Designing a minibinder for a cupin protein

The target is a cupin domain-containing protein from an Actinomycetes bacterium.

Target sequence: MAAEALTAHAADPRHPVARPRQGEPGGVGDRADRRGVRRRQPPVTSGFHTIAPVPFTLRNLKADLEDVGSRFDGAPDLEFHLATQELELEQSGLSHQWVPPGYRFPYGHTHKTQEEVYVVVRGSGRMKLDDEIVELKEWDAVRVPPGTWRGYEAGPDGLEIIVIGAPNLGEAPREDVEGERDWWAD

Starting design: NDEERVLKKVELILELMAKNPGYNLKDERKELEEKLKAFEENPDEETKEELEDFVMAMLFMFSTQPNRN

Predicted structure:
């Protein structure tokens, strides 16, 4: 009883808790807080420029990014969020996908020089890596080295993944990628 | 229909290219435009697949490869 009240002393329960909410009614020019956009404030003061940037970008991968998955045939429930550009990542890449139950992503692909890591954050599925099929379960992580072809398919409860790209040390990003329709065919 | 879905993917790639003006994607944009024109002028399975394959490779590129500017 008293310990519970003492735990509450850490935060005023009626006060806004540390929720990830933006959009506080502020003065004009507070759009950066609402969107998690980088705070670039190069206010010019007499004699020199004062810069107070907040050198980070914050995005909720589902709420703040466009789901481009609806552009795929036969899977209106597929979710695909492209975080690399929206986070302005310079040394890595990041994307999110929700693959609906039983759906096989219709392309396989490979990177000639880029390493990727796939992390299962919800559900289960299978991944085909070159000629080997492996089972995936929640919180599995798969390192996919350069040159390995990959495709993936959701299990009965769906498959939710985060895909992380290493720095691309090759000459051109487009030439690093090769894809093939229906690469994982039965 | 299939044509609408293909064009939605093309639109996405054009949007991503526009958001990344620091990249030198001139050759890729030219190739996309040539494949789109080929599909619009002769919409058959071969022109559709050539366009879609290019679009998907670009999507994979944009999804996990870092910005270089």
């Amino acid at each position: 009883m008293a310990a519970e009240a003492l735990t509450a002393h850490a935060a005023d329960p009626r006060h806004p808790v540390a929720r990830p909410r933006q959009g506080e009614p502020g003065g004009v020019g507070d759009r950066a807080d609402r969107r998690g956009v980088r705070r670039r404030q190069p206010p010019v003061t007499s004699g020199f420029h004062t810069i107070a940037p907040v050198p980070f970008t914050l995005r909720n991968l589902k709420a703040d990014l466009e789901d481009v998955g609806s552009r795929f045939d036969g899977a209106p429930d597929l979710e695909f969020h492209l975080a690399t550009q929206e986070l302005e990542l310079e040394q890595s890449g990041l994307s999110h996908q929700w693959v609906p139950p039983g759906y096989r992503f219709p392309y396989g692909h490979t990177h000639k020089t880029q390493e990727e890591v796939y992390v299962v954050v919800r559900g289960s599925g299978r991944m085909k890596l070159d000629d080997e099929i492996v089972e995936l379960k929640e919180w599995d992580a798969v390192r996919v080295p350069p040159g390995t072809w990959r495709g993936y398919e959701a299990g009965p409860d769906g498959l939710e993944i985060i895909v992380i790209g290493a720095p691309n040390l090759g000459e051109a990003p487009r030439e690093d990628v090769e894809g093939e329709r229906d690469w994982w065919a039965d | 229909n299939d044509e609408e879905r293909v064009l939605k993917k093309v639109e996405l790639i054009l949007e991503l290219m526009a958001k990344n003006p620091g990249y030198n994607l001139k050759d890729e944009r030219k190739e996309l435009e040539e494949k789109l024109k080929a599909f619009e002028e002769n919409p058959d399975e071969e022109t559709k697949e050539e366009l879609e394959d290019f679009v998907m490779a670009m999507l994979f590129m944009f999804s996990t490869q870092p910005n270089r500017n």

The starting binder has three helices. Helix 3 makes most of the contacts, laying M56, L59 and F60 against an aromatic patch formed by target F72, F80, F105 and Y107. Helix 1 rests beside target V68, R71 and L82, helix 2 touches target R174, and the tail runs along target residues 89 to 92. All structures here are computed, as is every verdict on whether a mutation helps, hurts or preserves binding.

1. The round pairs L59Y with P66L. Binder L59 packs against target F72, F80 and L82, and P66 against target E90, Q91 and S92. Is this variant a weaker or stronger predicted partner? Weaker, it appears. L66 adds a contact with target L89, but Y59 keeps only target F72. Tyrosine may be too bulky for this nonpolar site, though the lost proline could also matter.

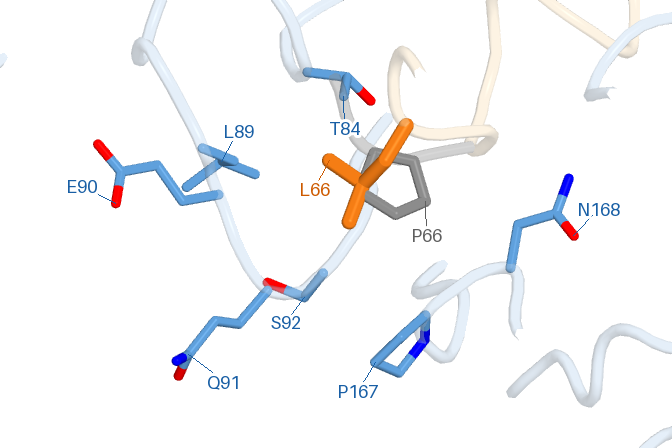
P66L beside target L89, E90, Q91 and S92, with the old side chain gray, the new one orange and target residues blue. The close-ups each come from a single predicted structure, whose polar contacts are dashed; a bond that most other predictions lack is treated as absent in the text.

2. Next come D53Y and F62D. Binder D53 hydrogen-bonds to target Y107 and forms a salt bridge with target R181, while F62's backbone bonds to target Q85. Would the variant bind better or worse than the best design so far? Far worse, by prediction. Y53 packs on target E180 and R181 but loses both polar links, and D62 hardly reaches the target. Losing a complementary charge and an aromatic side chain together probably explains the drop.

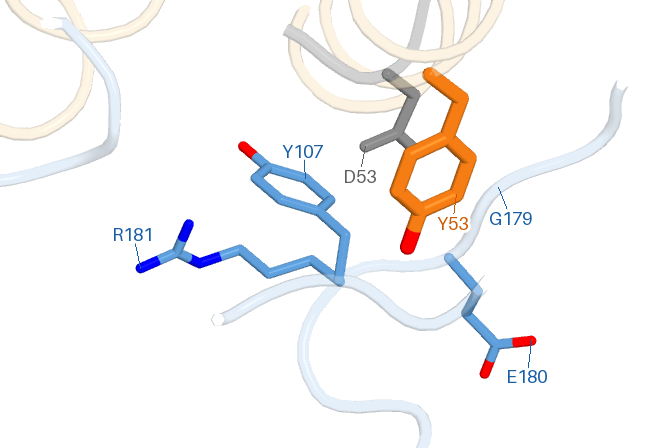
D53Y with target Y107, E180 and R181.

3. Binder K9 grazes target R71 and F72, and E28 packs on target R174. How would K9R with E28F change engagement? It weakens the modelled engagement. R9 bonds to target R71's backbone and pairs with target D73, but sits near the positive target R181, whose salt bridge to binder D53 disappears. F28 still touches target R174. Both mutations make the binder more positive, which may suit these arginines poorly.

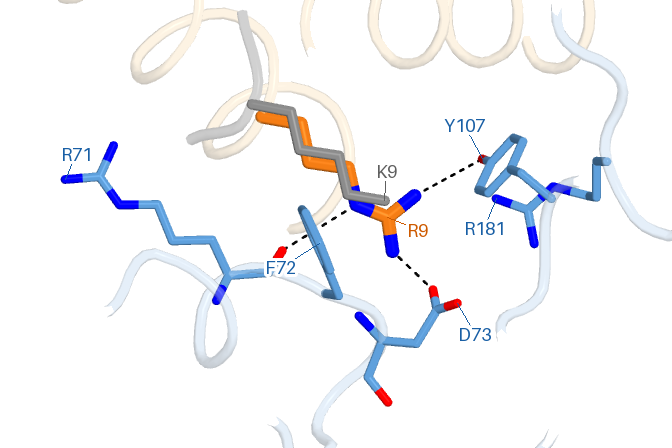
K9R among target R71, F72, D73 and R181.

4. L16V and F54L shrink two nonpolar residues, which rest on target L82 and R174 respectively. Does that make a weaker or stronger partner? Weaker, the prediction says. Both replacements keep their partners, so the contacts do not explain the loss. Smaller side chains may pack less snugly, perhaps within the binder itself.

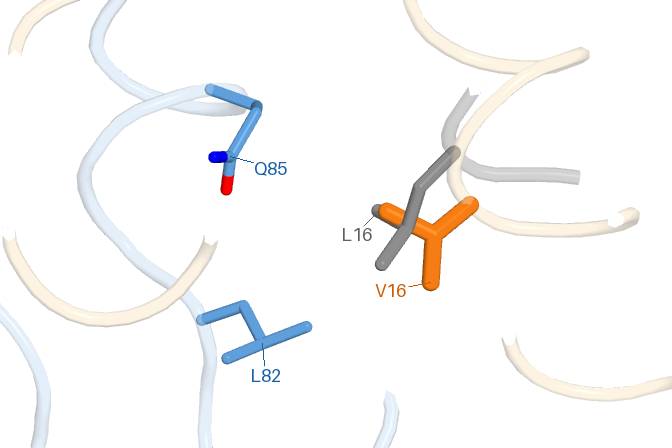
L16V next to target L82 and Q85.

5. Binder E52 pairs with target R181 but lies near the like-charged target D73. S63 packs on target F80, and its backbone bonds to target T84. Would E52Q with S63P bind better or worse? Far worse, in the model. Q52 makes only glancing contact, and binder D53 also loses its bonds to target R181 and Y107. P63 gains contacts with target L82 and L94, yet proline may strain the helix, so either mutation could be responsible.

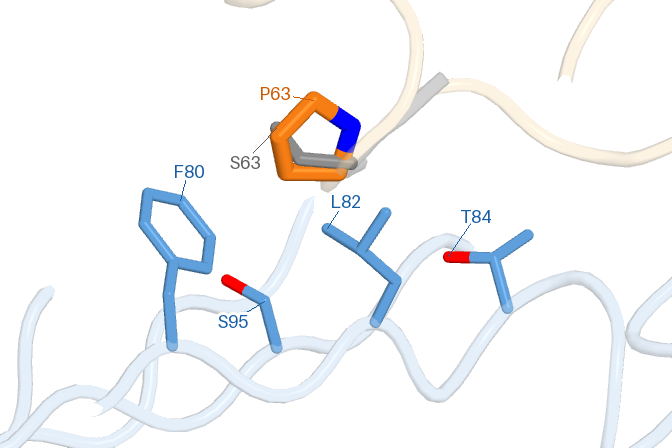
S63P with target F80, L82 and T84.

6. R68N and N69Q alter the tail, where binder R68 brushes target N168, G170, E171 and P173, and N69 has no steady contact. What happens to engagement? It is predicted to strengthen. N68 hydrogen-bonds to target N168's backbone, Q69 sits loosely nearby, and binder Y23 gains a bond to target Q85. A short amide may fit here better than arginine, though binder D53 loses its polar links and the cause is uncertain. Both mutations are carried forward.

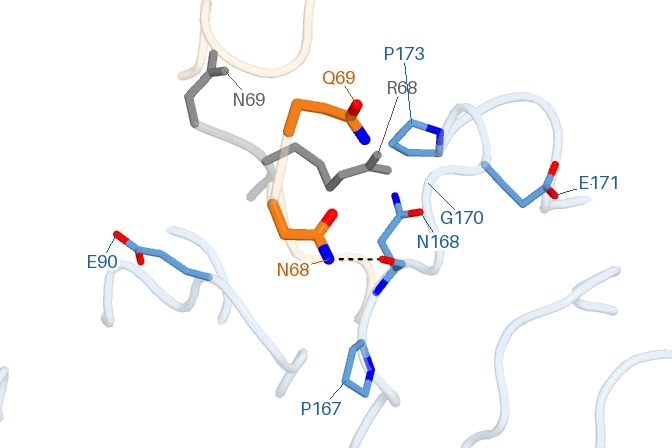
R68N and N69Q near target N168, G170, E171 and P173.

7. K8A and E41A replace a binder lysine that just reaches target R71 and a glutamate with no lasting target contact. Is the result a weaker or stronger partner? Apparently neither, by prediction. The alanines leave the contacts as they were, suggesting that neither original side chain contributes much. The mutations are not kept.

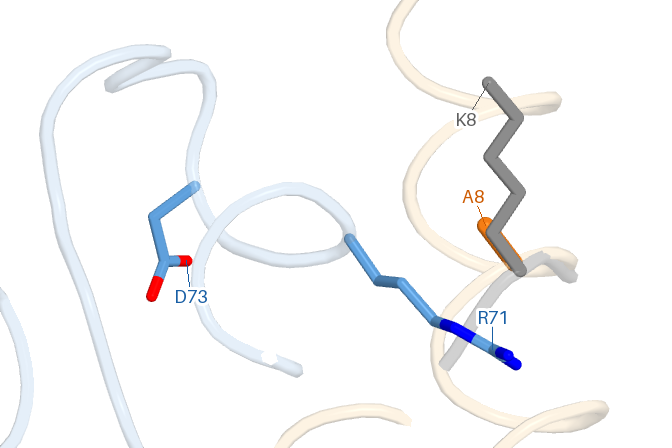
K8A near target R71 and D73.

8. K8Y comes with Y23N. Binder K8 skims target R71, and Y23 hydrogen-bonds to target Q85. Would this bind better or worse than the best design so far? The model says worse. Y8 packs on target R71 and bonds to it through the backbone, while N23 loses touch with the target. Since position 8 tolerated alanine, removing Y23 is the likelier cost, although a bulky Y8 could contribute.

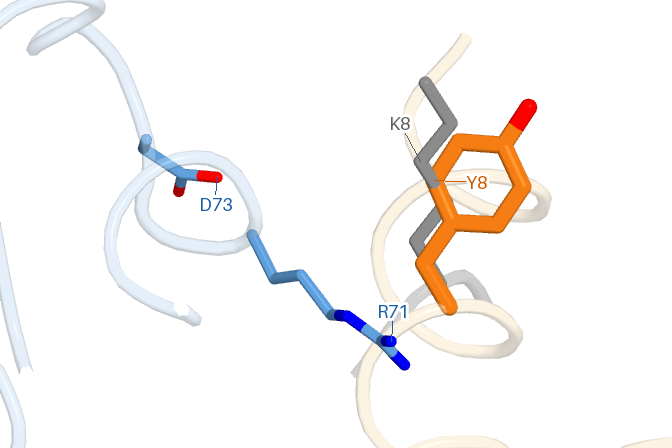
Target R71 and D73 around K8Y.

9. Binder A57 lightly touches target R174 and V177, and L59 packs on target F72, F80 and L82. How would A57D with L59I change engagement? It strengthens the computed engagement. D57 forms a salt bridge with target R174 and bonds to target G179's backbone, and binder D53 regains contact with target Y107 and R181. I59 keeps target F80 and L82. The new charge pair is a plausible cause, but the two mutations are not tested separately. Both join the best design so far.

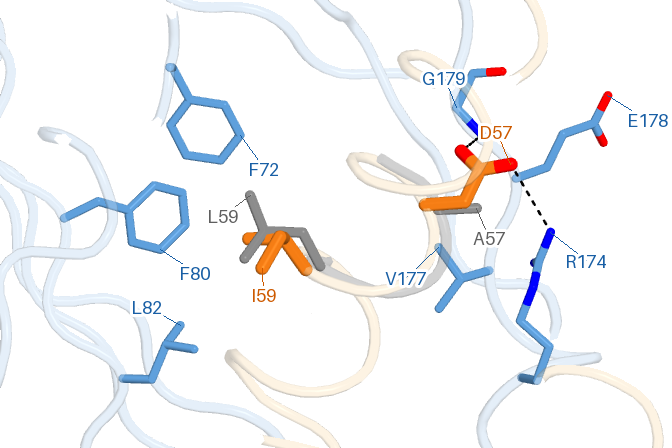
L59I and A57D with target F72, F80, L82, R174 and G179.

10. K8S is paired with N24G. Binder K8 has only slight contact with target R71, and N24 has no stable partner on the target. Is this a weaker or stronger predicted partner? Neither, it seems. S8 hydrogen-bonds to target R71, but binder E15 and E52 lose their salt bridges to target R71 and R181. Gains and losses may cancel, and the design stays as it was.

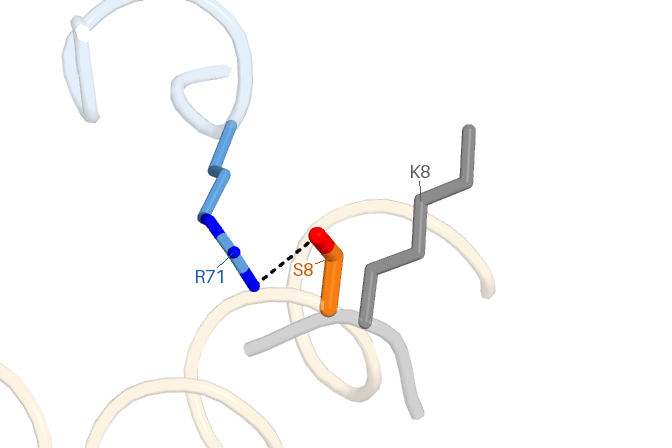
K8S beside target R71.

11. K8S returns with D44T, replacing the lysine at the edge of target R71 and a loop aspartate away from the interface. Would binding be better or worse? About the same, in the model. S8 makes a backbone bond to target R71, and T44 stays clear of the target. Position 8 appears to accept small residues without benefit, and neither mutation is kept.

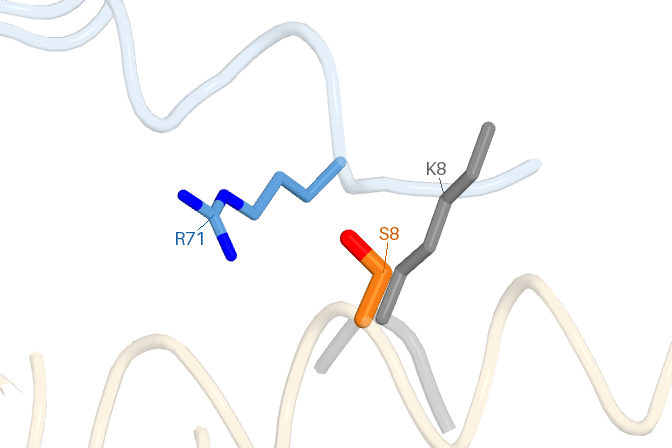
Target R71 alongside K8S.

12. Binder F54 now only grazes target R174, and V55 only grazes target F72. How would F54I with V55R change engagement? It weakens the predicted engagement greatly. I54 remains marginal, R55 bonds to target F72's backbone, and binder D53 loses packing on target Y107 and R181. These shifts hardly explain so large a drop. The original nonpolar pair may support the binder's fold, which would also fit the F54L result.

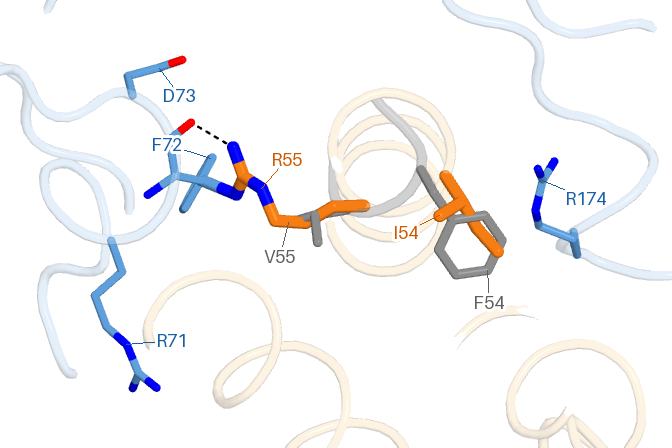
V55R and F54I with target F72 and R174.

13. Y23F and Q65R change two polar residues that pack on target P173. Binder Y23 also bonds to target Q85, and Q65 to target H111, Q114, N168 and D176. Is the variant a weaker or stronger partner? Weaker, according to the prediction. F23 has no steady contact, and R65 trades its hydrogen-bond network for a bond to target E171's backbone. Glutamine, which both donates and accepts hydrogen bonds, probably suits this polar site better, though Y23F may share the blame.

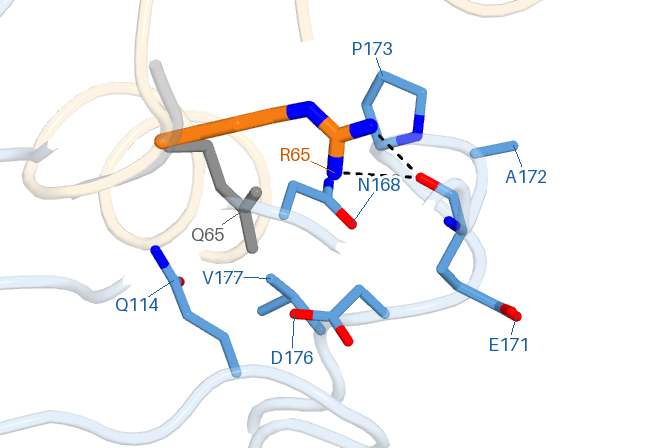
Q65R among target Q114, N168, E171, P173 and D176.

14. Binder K9 packs on target F72, while G22 has no steady contact. Would K9A with G22R bind better or worse? Neither; the prediction is about the same. A9 keeps target F72 and adds a backbone bond to target R71, and R22 forms a salt bridge with target E90. Binder N20, Y23 and F62 lose their contacts with target Q85, perhaps offsetting the gains. The pair is set aside.

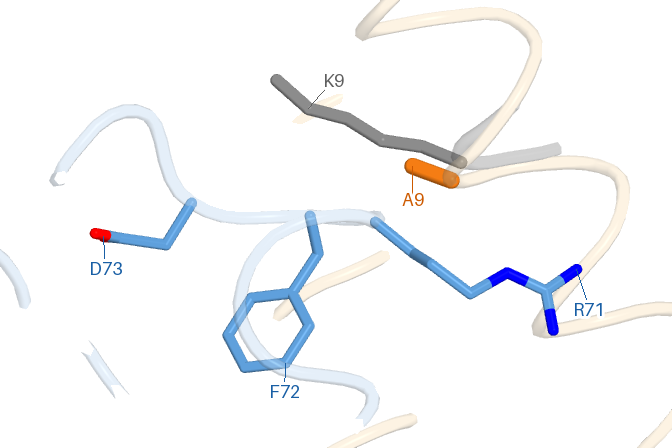
K9A with target R71, F72 and D73.

15. K9A is combined with S63A. Binder K9 rests on target F72, and S63 touches target F80 and bonds through its backbone to target T84. How would engagement change? The computed engagement is essentially unchanged. Both alanines preserve these contacts, suggesting that the serine hydroxyl is dispensable. Binder Y23 loses its bond to target Q85, so that bond alone seems inessential. Neither mutation is kept.

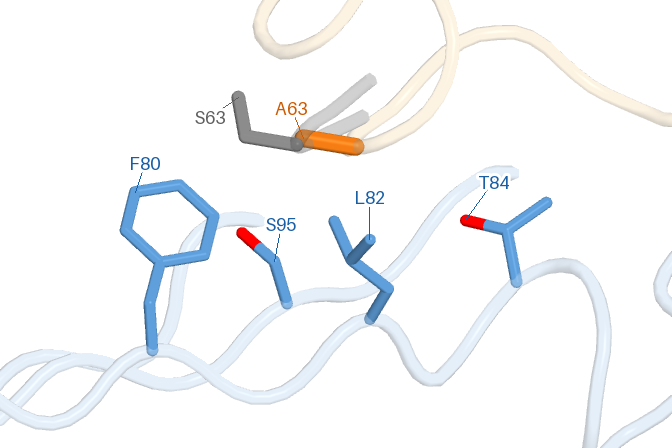
S63A next to target F80, L82 and T84.

The best design overall comes from round 9 and carries A57D, L59I, R68N and N69Q. It is predicted to bind better than the start, with a confidently modelled interface.

Final design: NDEERVLKKVELILELMAKNPGYNLKDERKELEEKLKAFEENPDEETKEELEDFVMDMIFMFSTQPNNQ

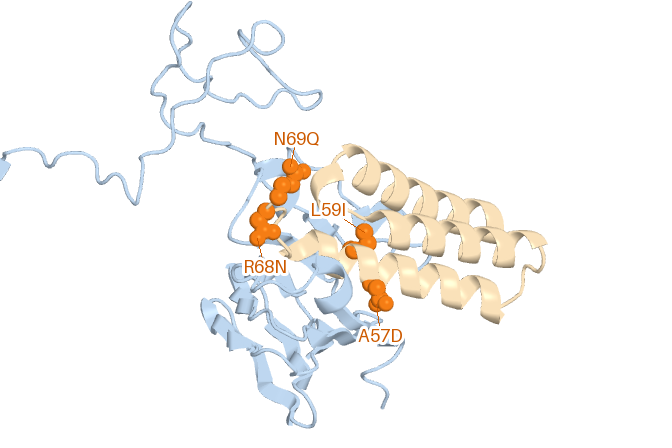
The whole final complex, with the target pale blue, the binder pale orange and side chains that differ from the start as orange spheres.

What does this target want? The predictions favor a helix that presents nonpolar M56, I59 and F60 to the target's aromatic patch, with acidic E52 and D53 facing target R181 and D57 facing target R174. At the helix's end they favor a small residue at 63, then T64 and Q65 to hydrogen-bond with the polar cluster around target Q114. Short amides suit the modelled tail, and binder L16, Y23, F54, V55 and F62 are best retained.

The predictions argue against tyrosine at binder position 59, proline at 63, arginine at 55 or 65, and removing negative charge near the target's arginines. Binder positions 8 and 9 tolerate alanine. Because every round changes two residues, these preferences are inferences from pairs.